The target was a DUF3024 domain-containing protein.

Target sequence: MAKIPDSTKASLHQRLSERARLRWPALSEIRMRYRAGFAYVDGVLADGQVLPLCRLRYADSARNWGFAIYRASHDDYEDSYLPTGVMGGPAEDALDTACGLYLNDPTVWT

Starting minibinder sequence: SREEAERVDKELLELILAAHRYLRDGAKTKEQQPRMEDFFIPLFKLIAGFRPAKRRGESLSDIEAELEAMQRELAAAVAQ

Predicted starting complex, target first:
Amino acid sequence: MAKIPDSTKASLHQRLSERARLRWPALSEIRMRYRAGFAYVDGVLADGQVLPLCRLRYADSARNWGFAIYRASHDDYEDSYLPTGVMGGPAEDALDTACGLYLNDPTVWT
Amino acid sequence: SREEAERVDKELLELILAAHRYLRDGAKTKEQQPRMEDFFIPLFKLIAGFRPAKRRGESLSDIEAELEAMQRELAAAVAQ
């Protein structure tokens, strides 16, 4: 499993924070956690509640990440599909998919 | 067929909207929460199969049958 470069971590956090500011105003903040080649994306709600969203798998590109959706019922992540029909893509698409589910916005799939 | 694809597209959107409404209205019980997530993961997979088949004009009968099964499952979850 490829290690995520520090510059990639920084740009990922900046890109997801900017996307959330523009598209997902219910989130006051994007928080990142890193373990091995995985980036875990959490959103912080206005009341301070932390909402786990998705896990991104690094595959030697900052432009295409493997996608896993957070499962609240299992407190774990499951590899899944983006609206494009594939199991990986731009980090912003992953954020939108998870937020479409957990923040109740079906336009992500249209 | 084109009619088949348009029907499935509409039914898929309606299913997505119904599932989101159910989640938004406070499906807070442990039983409801697991069923919603278990519902959405197969729905993502169904979308993954539908879009390539639609693009190629392939038969959607298997996808439509699975969509109808998911509609029944959601209706049962709503009724409790």

All structures and binding effects reported here were predicted by computation, not measured.

## Design 1

When introduced into the starting binder, I41E+F44Y impaired predicted binding. Both edits made helix 2 more polar, but neither binder could be placed reliably on the target, so contacts offered no explanation. The start remained the running best.

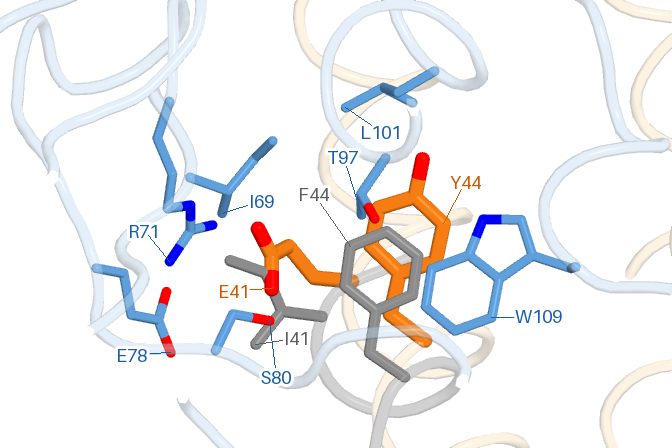
I41E+F44Y near target I69, R71, E78 and W109, with old side chains gray, new ones orange and target residues blue. Only one of the repeated predictions is pictured each time, with dashes for its possible hydrogen bonds; the discussion ignores those that don't recur across predictions.

## Design 2

The F40D variant was predicted to bind less tightly than the running best. It replaced an aromatic side chain in helix 2 with a short acidic one. Lost hydrophobic surface may have mattered, but the binding mode remained uncertain.

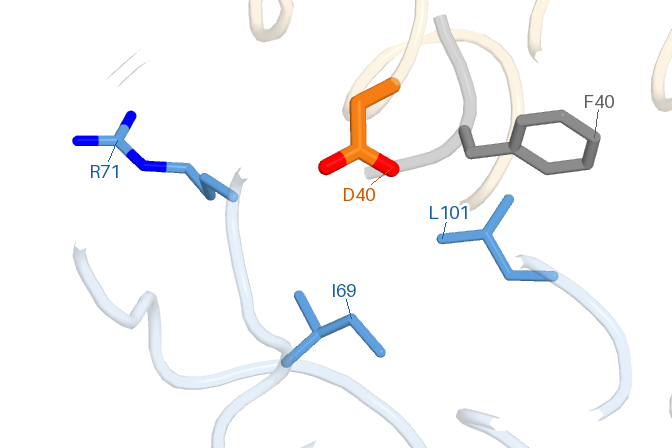
F40D with target I69, R71 and L101.

## Design 3

Following P34Y, the binder was predicted to bind far more tightly and became the running best. It now adopted a defined pose, with Y34 in helix 2 resting against target A72 and S73. The gain plausibly reflected both this packing and the removal of proline, which cannot donate a helical backbone hydrogen bond.

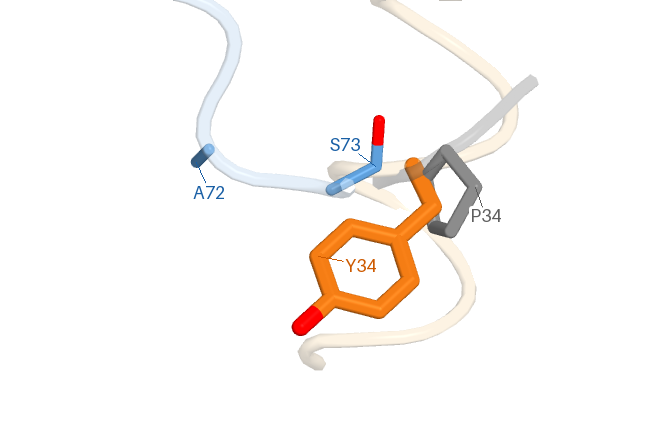
P34Y with target A72 and S73.

## Design 4

With R51K made, the binder was expected to bind far worse than the running best. R51 in helix 2 had hydrogen-bonded to the backbone of target P83 and W109; with lysine, no reliable pose emerged. A single amine probably could not bridge the two sites as arginine's broad guanidinium group did.

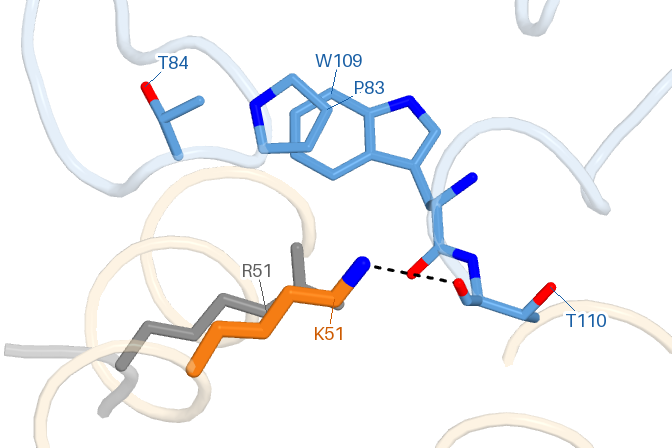
R51K with target P83, T84, W109 and T110.

## Design 5

For H20Q+R24W, predicted binding went down. In helix 1, Q20 kept histidine's hydrogen bond to target N104 and its contact with P106, but no longer packed against N104. W24 lay against N104, which arginine had only grazed. This new contact may not have compensated for the lost histidine ring, although neither edit was tested alone.

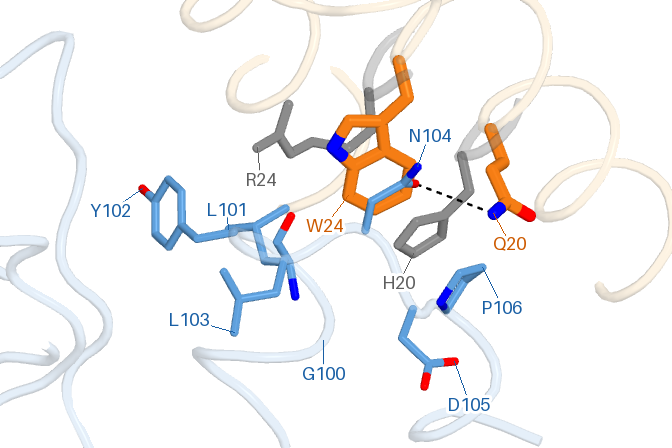
H20Q+R24W with target N104, D105 and P106.

## Design 6

Introducing I16L greatly impaired predicted binding. I16 in helix 1 had packed against target W109, whereas the leucine variant could not be positioned with confidence. The contacts did not explain so large an effect from a conservative edit.

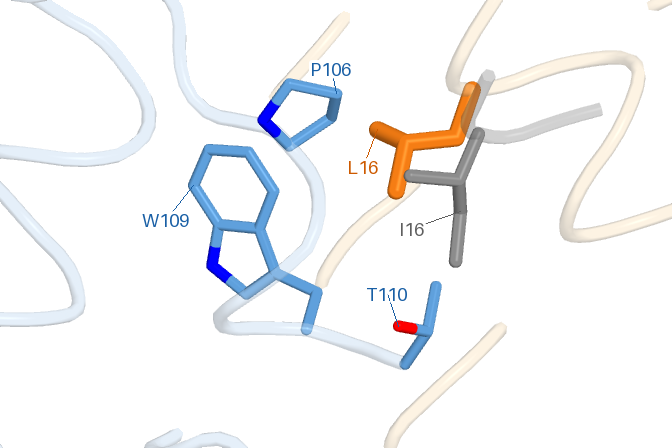
I16L with target P106, W109 and T110.

## Design 7

The R24F+I47V variant was predicted to bind far less tightly than the running best. F24 made fuller contact with target N104 than arginine had, and V47 in helix 2 still met target W109. The smaller valine may have covered that tryptophan less well, but the loss could not be assigned to either edit.

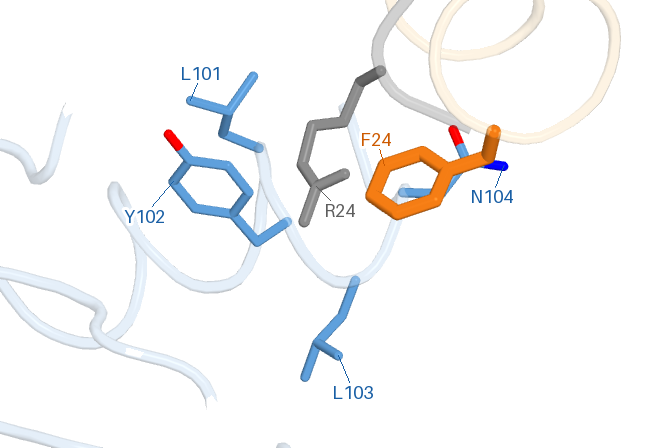
R24F near target Y102 and N104, with the old binder overlaid on the new pose.

## Design 8

Following I41E+K45V, the binder was predicted to bind far less tightly. I41 had packed against target I69 and R71, and K45 against target Y81; the variant had no dependable pose. Placing a charge beside I69 and shortening the side chain that reached Y81 were both plausible costs.

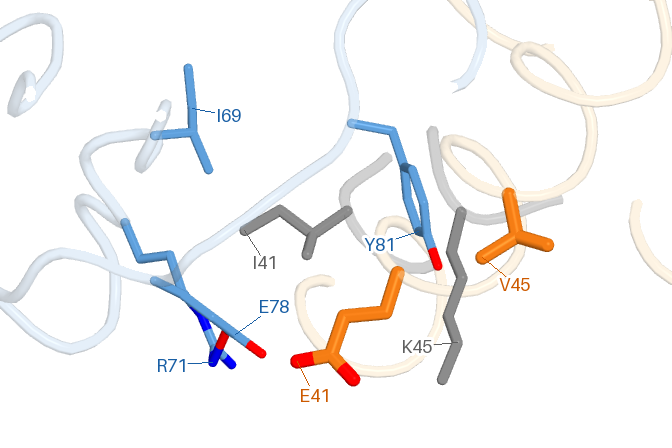
I41E+K45V with target I69, R71, E78 and Y81.

## Design 9

Once P42E was made, the binder was expected to bind far better and became the running best. P42 had made no consistent target contact, and E42 sat near the like-charged target E78, so contacts did not explain the gain. Removing a proline from within helix 2 probably stabilized the helix enough to outweigh any repulsion.

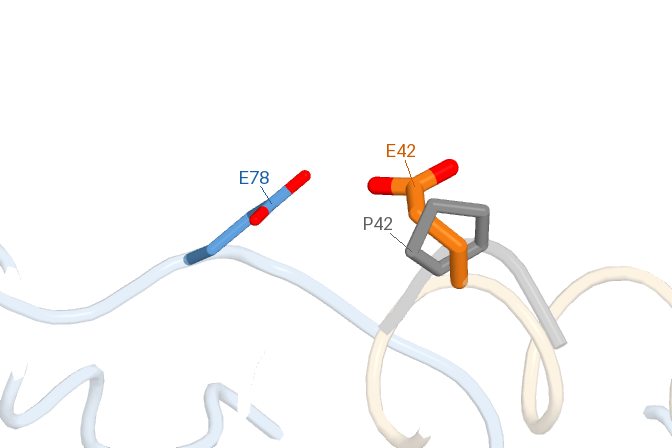
P42E with target E78.

## Design 10

For L23V+D38H, predicted binding fell sharply. Binder position 23 in helix 1 only brushed target N104 with either side chain, while H38 in helix 2 lost aspartate's hydrogen bond to target S73. Binder E37 also moved from target Y102 toward R71 and A72. The lost bond was a likely cause, though the edits were not separated.

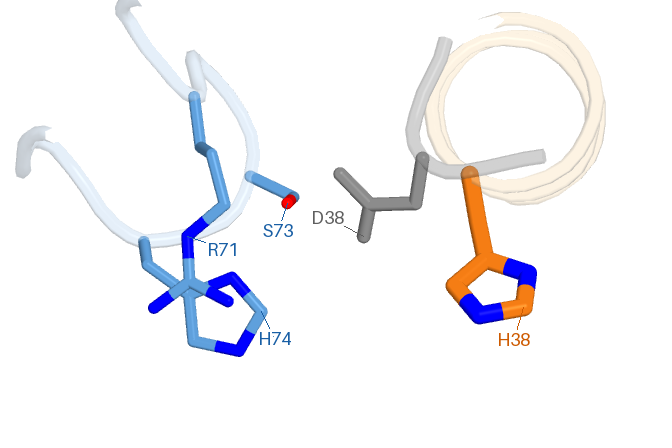
D38H with target R71, S73 and H74.

## Design 11

When introduced together, I16L+P52R improved predicted binding, giving a new running best. L16 packed against target P106 and W109, which I16 had only skimmed in this background. In helix 2, P52 had scarcely reached target G85, whereas R52 hydrogen-bonded to its backbone and lay against Y81. Binder H20 and R55 also gained hydrogen bonds to target N104 and T84, respectively. Given design 6, either P52R drove the gain or leucine's effect depended on the surrounding sequence.

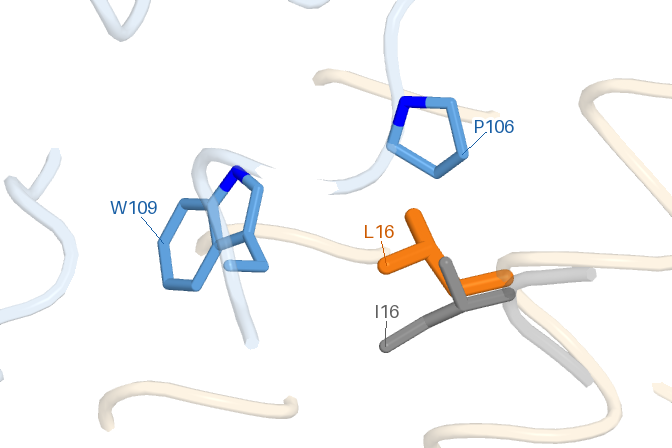
I16L with target P106 and W109.

## Design 12

The E37V+R51G variant was predicted to bind far less tightly than the running best. V37 in helix 2 retained the packing against target L101 and Y102, but G51 lost arginine's hydrogen bonds to the backbone of target P83 and W109. The pose shifted, taking binder L16 and L17 off target P106. Together with design 4, this pointed to the loss of R51 as the likelier cause.

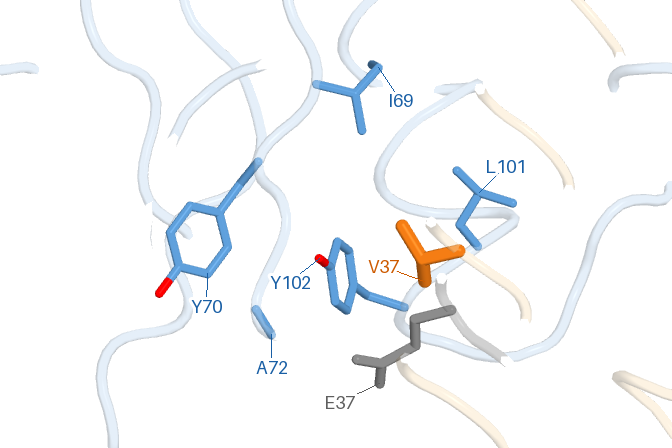
E37V with target A72, L101 and Y102.

## Design 13

Following Y34F, the binder was predicted to bind about as tightly as the running best, which kept Y34. Both rings packed against target A72 and S73, suggesting that the hydroxyl contributed little.

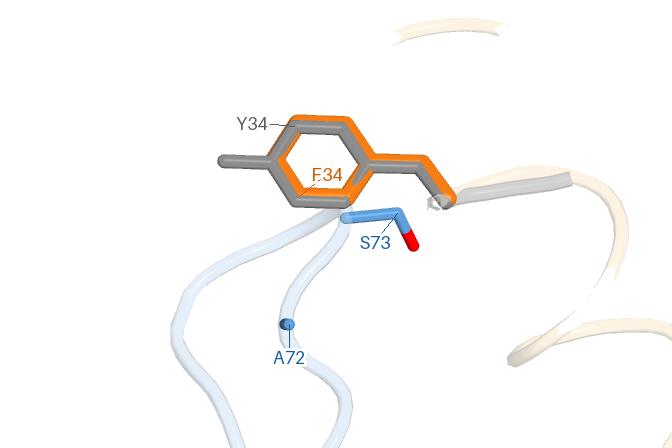
Y34F with target A72 and S73.

## Design 14

With Y34A made, the binder was expected to bind worse. Alanine lost contact with target A72 and hardly reached S73. Although binder L23 gained packing against target N104, position 34 appeared to need a larger side chain.

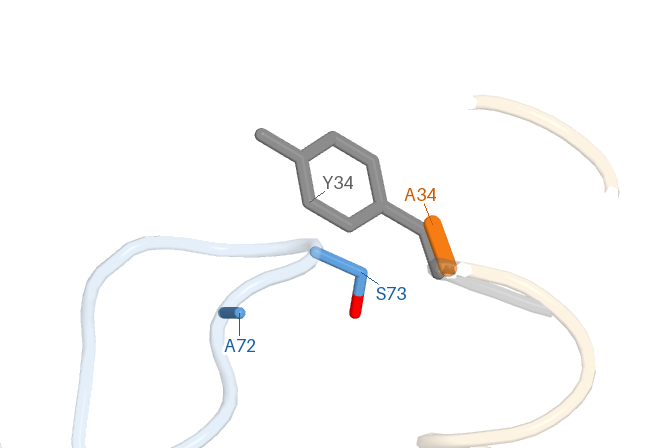
Y34A with target A72 and S73.

## Design 15

For L17V+F40L, predicted binding went up, and the variant became the running best. Like their predecessors, V17 in helix 1 packed against target P106 and L40 against target L101, while binder H20 lost contact with target D105. The smaller hydrophobic side chains may have fitted better, but the contacts revealed no clear reason.

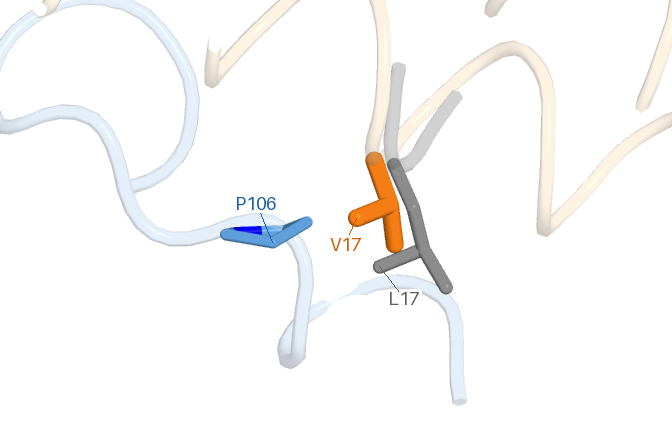
L17V with target P106.

## Design 16

Introducing Y34L+R52V had essentially no effect on predicted binding, and the running best was retained. L34 preserved the packing against target A72 and S73. V52 still touched target G85 but lost the hydrogen bond to it and the contact with Y81. Those interactions seemed dispensable, unless the two edits offset each other.

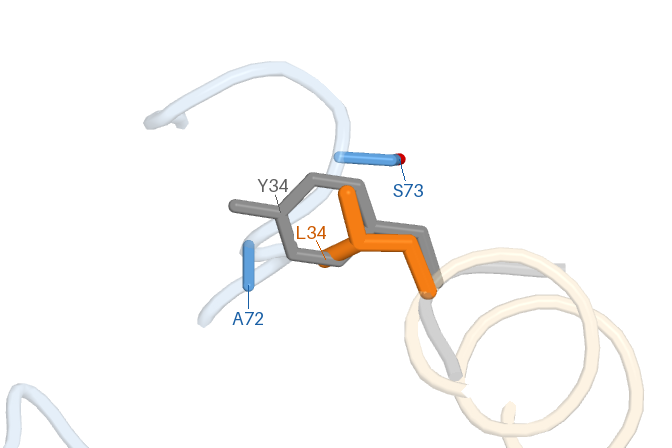
Y34L with target A72 and S73.

## Design 17

The H20S+I41E variant was predicted to bind far less tightly than the running best. S20 lost histidine's hydrogen bonds to target N104 and most of its contact with N104 and P106. E41 gave up packing against target I69, R71 and L101 and approached the like-charged E78. Its new hydrogen bond to target S80, and a salt bridge between binder D38 and target R71, apparently did not compensate.

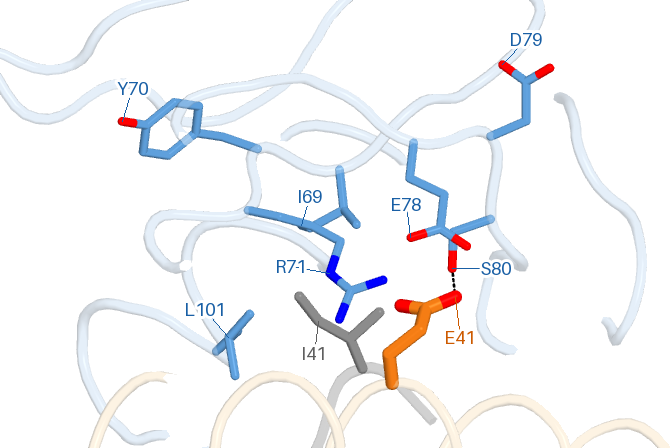
I41E with target I69, R71, E78, S80 and L101.

## Overall best and interface preferences

Design 15 ranked best overall, with far better predicted binding than the start. It carried I16L+L17V+P34Y+F40L+P42E+P52R.

Final sequence: SREEAERVDKELLELLVAAHRYLRDGAKTKEQQYRMEDFLIELFKLIAGFRRAKRRGESLSDIEAELEAMQRELAAAVAQ

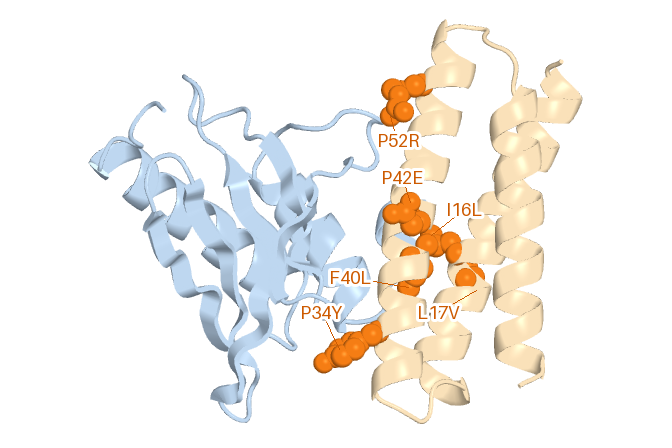
The final complex, with the target pale blue, the binder pale orange and side chains that differ from the start as orange spheres.

The predictions favored a proline-free helix 2 and hydrophobic coverage of the target's nonpolar surface. Binder L13, L16, F44 and I47 covered target W109; binder L16 and V17 met target P106; and binder L40, I41 and F44 surrounded target L101, the last two also reaching I69. At binder position 34, tyrosine, phenylalanine and probably leucine supplied enough bulk against target A72 and S73, whereas alanine fell short.

Among polar contacts, the clearest preference was for binder R51, which bridged the target backbone at P83 and W109 and which even lysine could not replace. Paired edits also supported keeping binder H20 against target N104 and binder D38 against target S73. Binder K45 formed a salt bridge with target E78 and packed against Y81, while binder position 52 appeared to accept arginine or valine.

The predictions argued against proline at binder positions 34 and 42, replacement of R51, and acidic side chains at positions 40 and 41, although I41E was only tested alongside other edits.